The starting design is a 119-residue nanobody that sits against a helical face of NifW, a nitrogenase-stabilizing/protective protein from Shewanella.

Target sequence: MEATDTDVLPEHLQTAEDFLDFFKVKYDPEVVQTKRVQLLRLYHGVLERYDPPLTLEHYRKAVRIAYGSIKLGQELAFADMGCGTCSGCDV

Starting nanobody: ELQLVESGGGLVQAGGSLTVSCAASGDVPRIILMTWSRQAPGKERELVAEIVFDGSTDYADTVKGRFTISRDNAKNTLYLQMNSLKPEDTAMYYCAALKIGDEGPERHWGQGTQVTVSG

Structure prediction before any mutation:
């Protein structure tokens, strides 16, 4: 019924994977599966910063930022991150 | 605990430029994005600019082409370069950060720095 390229978020999008697929955000399925709750919480946290009315671009950014943050956080934890000094975060 | 302190505000003539800064200290790791927002008297706070951990930026339509957000990772400092200032840009400017906390996303705000543009 609804076109996927409109300003309206399709009602059938329910899972993190649905949103990532809809917005064509490249992702590692293992990351999404292991960090699903954190991903969704970050997504909502990012959305809260945008001024209403929310647009499709706002939703797209929120999904991209949330996923990228989880992926980065996983890599940082693995490297025993020294981001407190910030020199190690220059990449 | 993450702390954000803004500075660099002041009085500037219309058409002029000003840079405001936001120094981040304390629990800086896991910041996923930082923003500048502003609030003029009697108005709602509005998002002005945002910079994401991956370096991507976005701006409110009202400031596009005039304002530039940037971050100096070595100094843990966020900047907002404001050019071609208008009296309508007069507001308290707030730095904010969204970080990953133990119980989910945490939002942190600075105290604000006043920017006044006289025409």

Every structure and outcome here is computed rather than measured. Residues are numbered sequentially along each chain, not by an antibody scheme.

In the middle of the interface, Leu33 of the binder's CDR1 rests on the target's Val46, Arg49 and Ile65, while nearby Thr35 hydrogen-bonds to that arginine. CDR2 lays Phe53 over target Gly68, Ser69 and Leu72, and its Asp54 and Asp58 form salt bridges with target Arg64 and Lys61, respectively. CDR3 reaches across target Arg41 and Leu42, and the framework joins in through Leu47, which meets target Tyr50 and Asp51. This design is the first lead, and each mutant is built from and compared with the current lead.

Carrying Val52Leu + Arg107Leu, the binder is predicted to attach less firmly. In the lead, Val52 touches target Ile65, and Arg107 pairs with target Glu48 while lying near the like-charged Arg49. The mutant has no reliable pose, so the cost could come from crowding at 52, the missing salt bridge, or both.

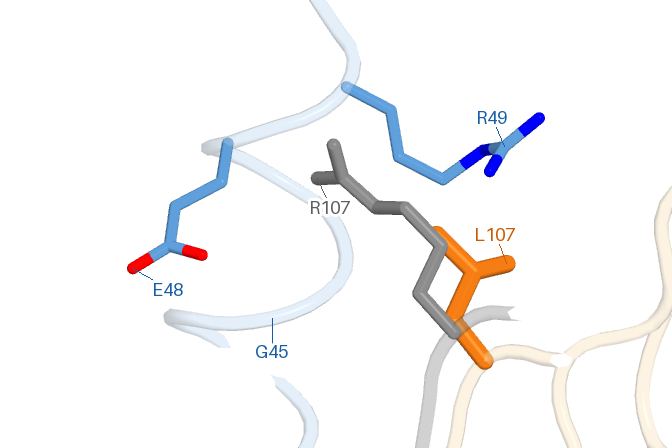
Arg107Leu beside target Gly45, Glu48 and Arg49, with the old side chain in gray, the new one in orange and target residues in blue. Only one of the repeated predictions is pictured each time, with dashes for its possible hydrogen bonds; the text goes by what most predictions agree on, which may be fewer bonds.

The Leu33Phe mutant's predicted affinity decreases. Leucine fits among target Val46, Arg49 and Ile65. Phenylalanine is also hydrophobic, but its ring is larger and stiffer and may not suit that space, although its placement is uncertain.

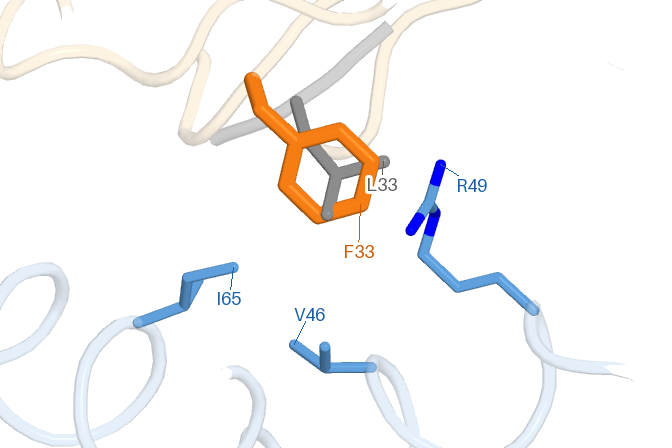
Leu33Phe among target Val46, Arg49 and Ile65.

Asp54Arg + Ser56Arg is modelled as a worse binder than the current lead. Both original CDR2 residues engage target Arg64, the aspartate through a salt bridge and the serine through a hydrogen bond. No dependable structure emerges, but facing an arginine with more arginines plausibly turns attraction into repulsion.

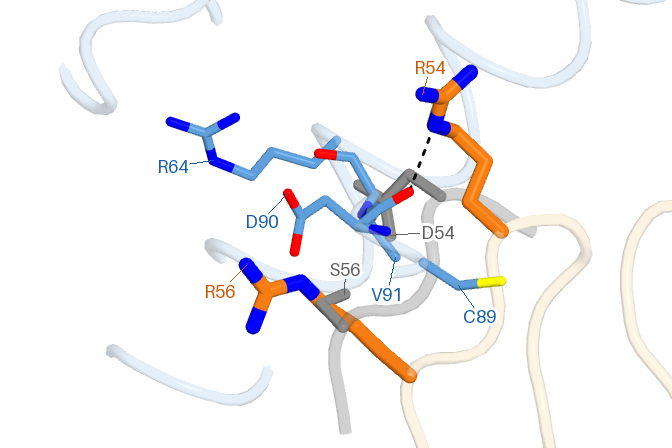
Asp54Arg + Ser56Arg with target Arg64, Cys89, Asp90 and Val91.

Predicted affinity for Pro105Asn goes down. The CDR3 proline presses its ring against target Arg41 and Leu42. Asparagine is more polar and leaves the backbone freer, so it may give up both packing and loop shape. Where it would sit is unresolved.

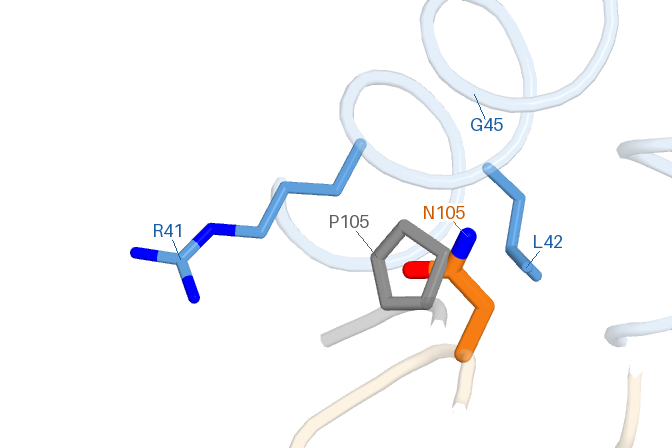
Pro105Asn next to target Arg41, Leu42 and Gly45.

With Ile32Thr + Glu50Phe, the binder is expected to hold on far less firmly. Ile32 lies against target Ser69, and Glu50 accepts a hydrogen bond from target Tyr50. Threonine offers less nonpolar surface, and phenylalanine cannot replace that bond. Without a trustworthy pose or separate mutants, the blame cannot be divided.

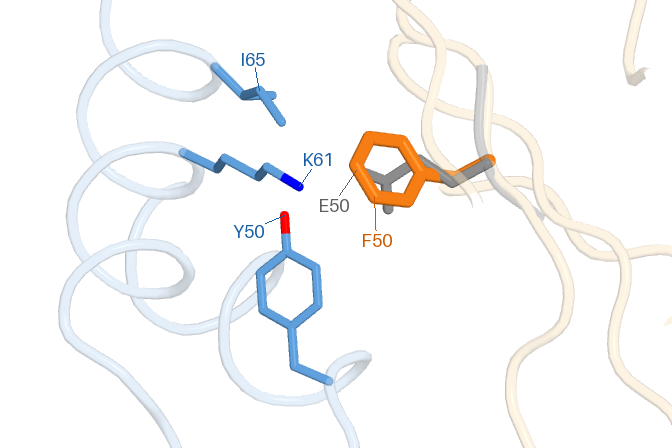
Glu50Phe laid onto the lead's pose, with target Tyr50, Lys61 and Ile65.

The computed affinity of Glu50Lys decreases. Lysine removes the carboxylate that bonds to target Tyr50 and brings positive charge toward target Lys61. The mutant cannot be placed with confidence, but a preference for an acid here would fit both this result and the previous one.

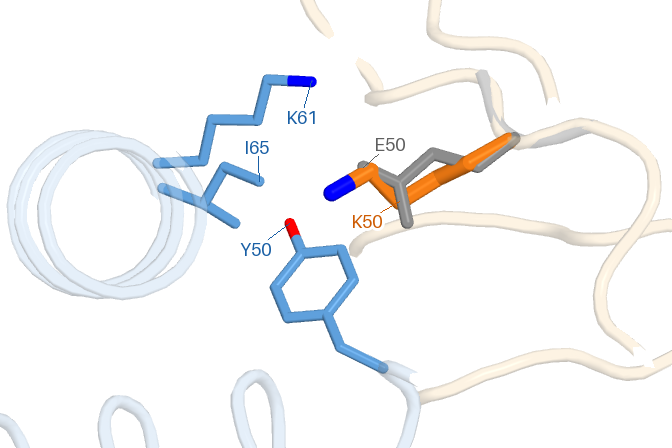
Glu50Lys overlaid on the lead's pose, near target Tyr50, Lys61 and Ile65.

Pro29Ser is predicted to be a better binder than the current lead, and takes its place. Neither residue at this CDR1 position keeps steady contact with the target. The pose shifts, and binder Arg107 even loses its salt bridge to target Glu48, so the contacts do not explain the gain. Removing proline may let the loop settle more comfortably.

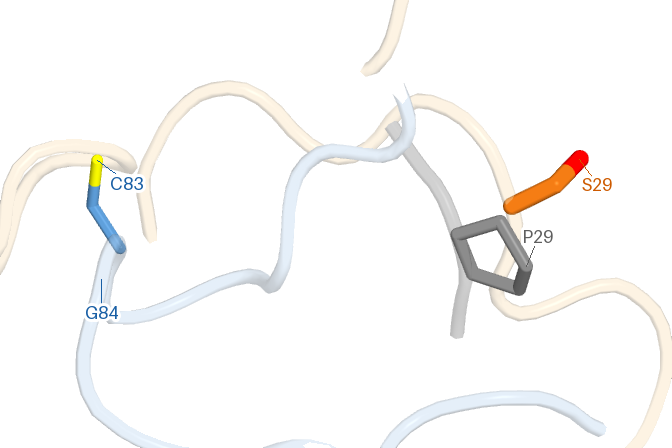
Pro29Ser with target Cys83 and Gly84.

Predicted affinity for Pro105Phe goes down sharply. The proline's packing against target Arg41 and Leu42 gives way to no well-defined arrangement. Since a polar replacement and a large hydrophobic one both lose ground, the position seems to need proline's compact shape or its constrained backbone.

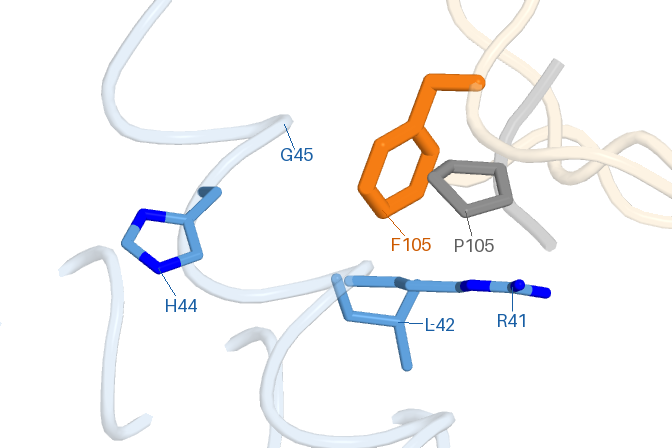
Pro105Phe beside target Arg41, Leu42, His44 and Gly45.

Carrying Ile31Trp, the binder is expected to attach less firmly. Neither side chain makes a lasting contact with the target, yet the pose moves. The contacts offer no explanation, though a bulky indole could disturb CDR1 right beside residues that do touch the target.

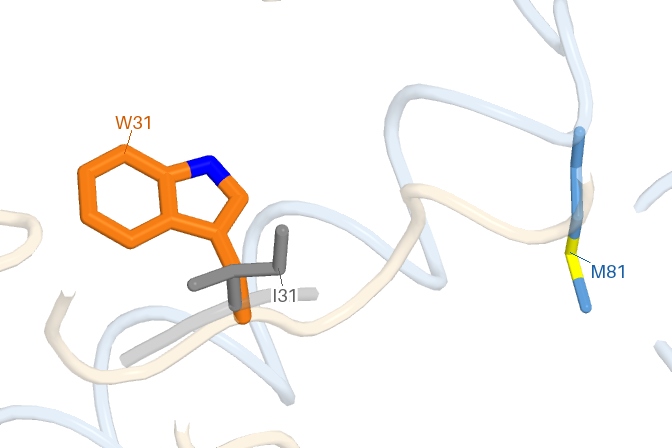
Ile31Trp with target Met81.

The Ser56Asp mutant's modelled affinity is about maintained. A hydrogen bond to target Arg64 becomes a salt bridge. Binder Asp54 is already placed to pair with that arginine, so another acid may add too little to outweigh the cost of shedding water. The lead keeps serine.

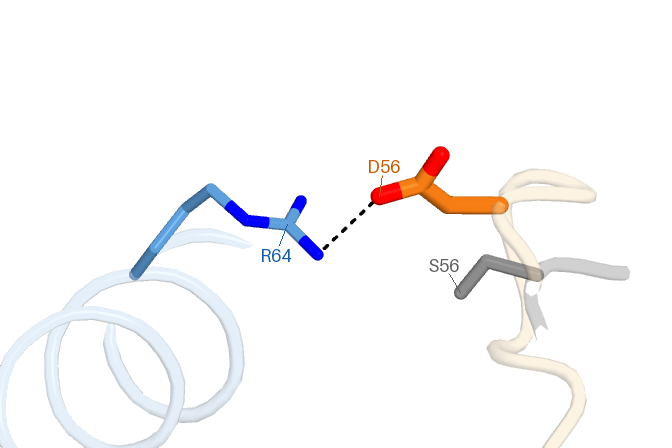
Ser56Asp beside target Arg64.

Ile100Leu + Gly104Ser is computed to be a better binder and becomes the current lead, with Ser29 retained. Ile100 rested on target Leu42, whereas Leu100 meets Gln38. Ser104 just grazes target Arg41, where glycine had no steady contact.

The pose shifts too: binder Ile32 now reaches target Leu42, the backbone of Gly101 hydrogen-bonds to target Gln38, and Arg107 regains its salt bridge with target Glu48. The benefit may lie in this broader reseating, and neither mutation can be credited alone.

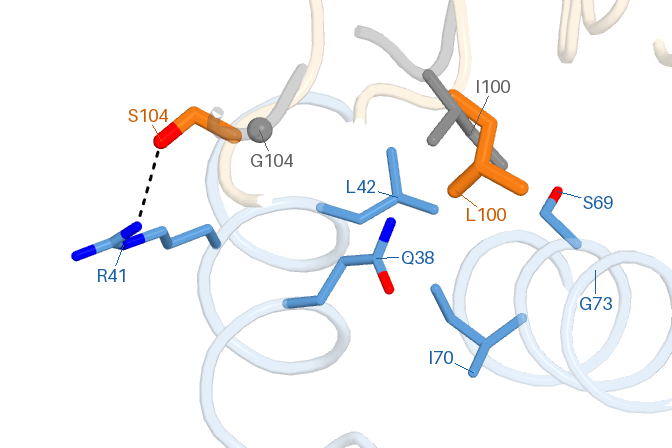
Ile100Leu + Gly104Ser with target Gln38, Arg41, Leu42 and Ser69.

Predicted affinity for Leu33Thr goes down. Threonine makes a hydrogen bond to target Arg49, and binder Arg107 now leans on that residue too, but leucine's packing across target Val46, Arg49 and Ile65 is gone. The new contacts apparently do not repay the lost hydrophobic coverage.

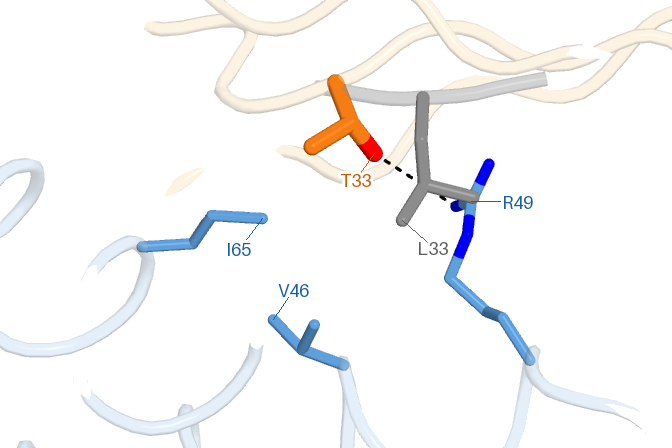
Leu33Thr among target Val46, Arg49 and Ile65.

With Phe53Thr + Arg107Lys, the binder is predicted to attach far less firmly. Phe53 covers target Gly68 and Ser69, and Arg107 pairs with target Glu48. Threonine lacks the broad ring, while lysine keeps the charge but changes its reach and geometry. The pose is uncertain, and either mutation could contribute.

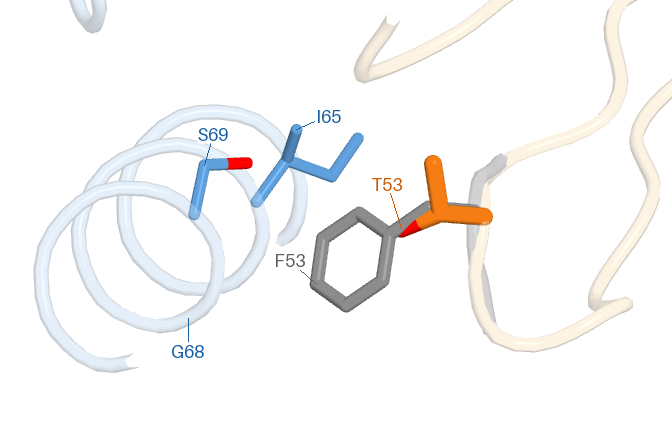
Phe53Thr laid onto the lead's pose, with target Ile65, Gly68 and Ser69.

The Phe53Asn mutant's predicted affinity decreases steeply. Having no side chain, target Gly68 leaves a flat patch on the helix that an aromatic ring can cover and a small polar group probably cannot. No reliable pose confirms this, but the result suggests that losing the ring could also account for much of the previous drop.

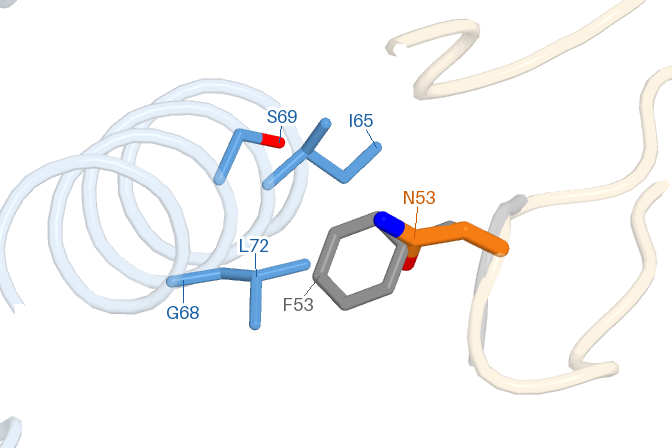
Phe53Asn overlaid on the lead's pose, with target Ile65, Gly68, Ser69 and Leu72.

Leu33Gly is modelled as a far worse binder than the current lead. It removes the whole side chain that spans target Val46, Arg49 and Ile65, and no convincing complex is found. Glycine probably leaves a hole in the middle of the interface and may loosen the backbone as well.

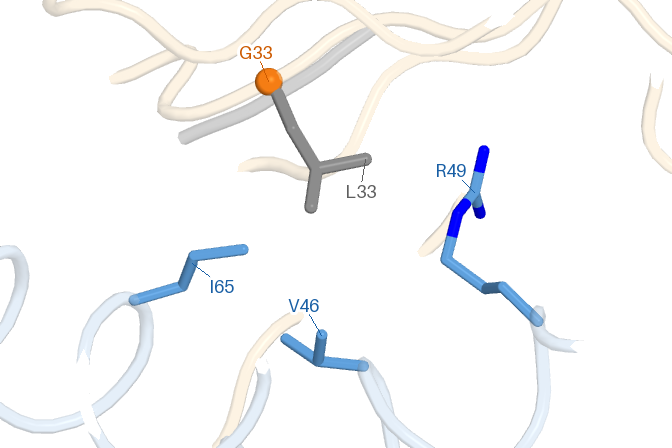
Leu33Gly laid onto the lead's pose, with target Val46, Arg49 and Ile65.

Predicted affinity for Glu103Gln stays about the same. This CDR3 residue hydrogen-bonds to target Arg41 through its backbone both before and after the change, which is probably why the side chain's charge matters so little. The lead keeps glutamate.

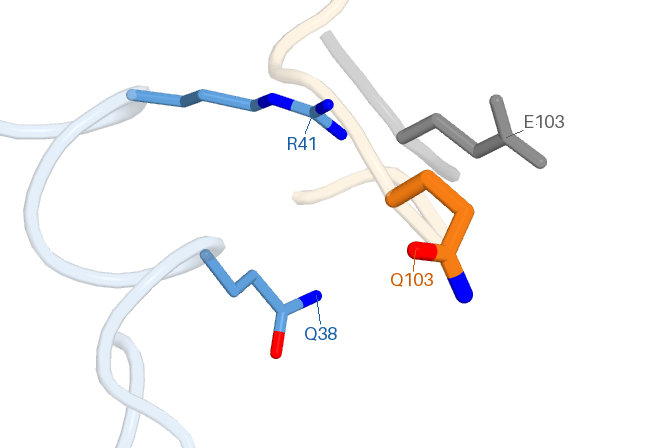
Glu103Gln near target Gln38 and Arg41.

Carrying Thr35Trp, the binder is expected to attach far more firmly, and this mutant becomes the current lead. Threonine both touched and hydrogen-bonded to target Arg49. Tryptophan gives up the bond but still packs there, and binder Glu50 gains a salt bridge with target Lys61. A broad, electron-rich indole suits arginine's long chain and flat cationic tip, which may explain the gain together with the new charge pair.

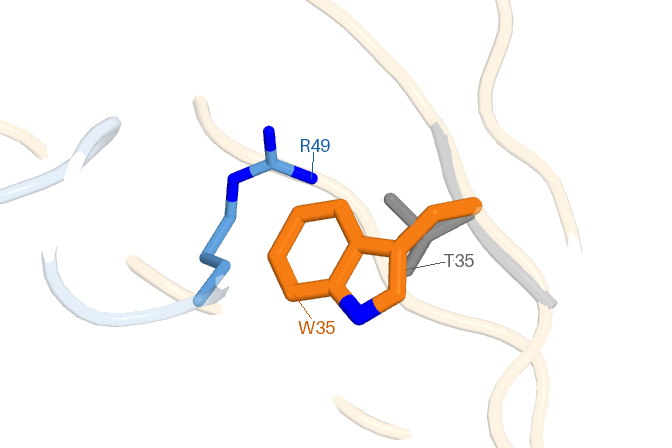
Thr35Trp beside target Arg49, with the earlier binder laid onto the mutant's pose.

The computed affinity of Trp35Leu + Glu50Val decreases greatly. In the lead, Trp35 lies against target Arg49, while Glu50 forms salt bridges with target Arg49 and Lys61 and both touches and hydrogen-bonds to target Tyr50. The aliphatic replacements supply neither an aromatic face nor a negative charge. Their placement is unclear, as is each one's share of the loss.

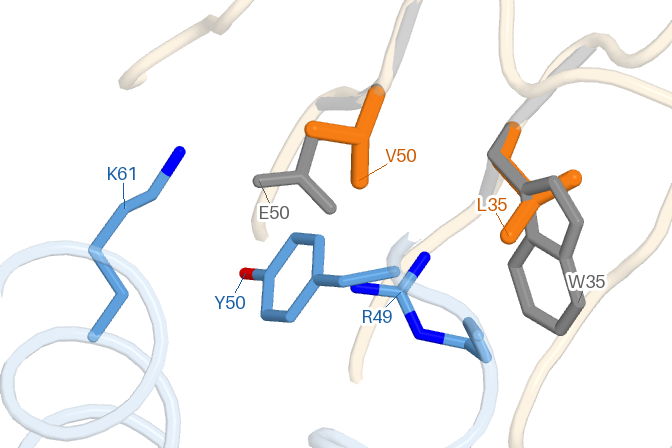
Trp35Leu + Glu50Val overlaid on the lead's pose, with target Arg49, Tyr50 and Lys61.

Leu33Glu is predicted to be a far worse binder than the current lead. Glutamate stays against target Arg49 and forms a salt bridge with it, but loses leucine's contacts with target Val46 and Ile65. As with threonine, a polar bond seems a poor trade for that packing, and placing a charge beside nonpolar residues probably adds to the cost.

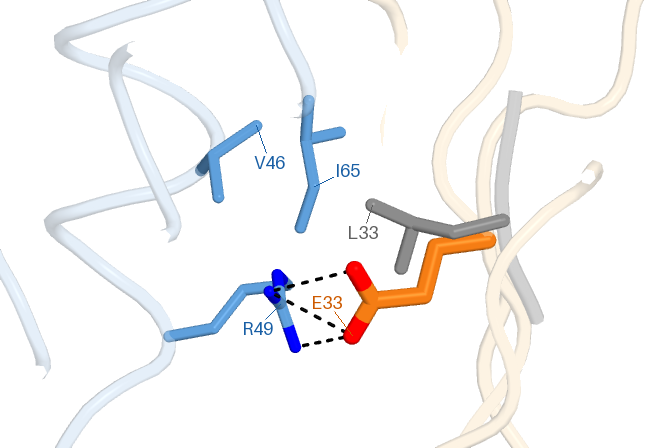
Leu33Glu among target Val46, Arg49 and Ile65.

The best design of the series carries Pro29Ser + Thr35Trp + Ile100Leu + Gly104Ser. It is predicted to bind far better than the start, and its interface is modelled with confidence.

Final nanobody: ELQLVESGGGLVQAGGSLTVSCAASGDVSRIILMWWSRQAPGKERELVAEIVFDGSTDYADTVKGRFTISRDNAKNTLYLQMNSLKPEDTAMYYCAALKLGDESPERHWGQGTQVTVSG

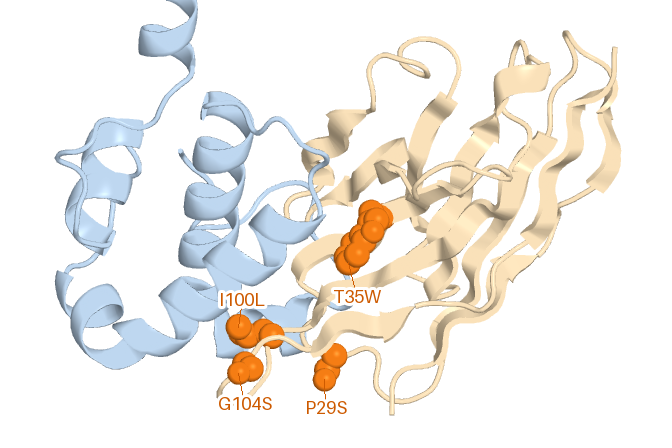
The whole final complex, with the target in pale blue, the binder in pale orange and the side chains that differ from the start as orange spheres.

Against this face of NifW, the predictions favor a closely fitted hydrophobic core. On the binder, that means leucine at 33 to span target Val46, Arg49 and Ile65, tryptophan at 35 against target Arg49, phenylalanine at 53 over target Gly68 and Ser69, and proline at 105 against target Arg41 and Leu42.

Around that core, the favored design meets the target's positive charges with acids: Glu50 toward Arg49 and Lys61, Asp54 toward Arg64, and Asp58 toward Lys61, though the last is never varied. Binder Arg107 supplies the opposite pairing with target Glu48. Serine at 29 and the Leu100 and Ser104 pair are also favored, perhaps for how they seat the loops, while adding a charge at 56 or removing one at 103 makes little difference.

The predictions argue against positive charge on the CDR2 surface facing target Lys61 and Arg64, small polar residues at binder position 53, replacing Pro105, and bulky rings at 31 or 33. They also disfavor trading the packing of Leu33 for a hydrogen bond or salt bridge, even when the new bond forms in the model.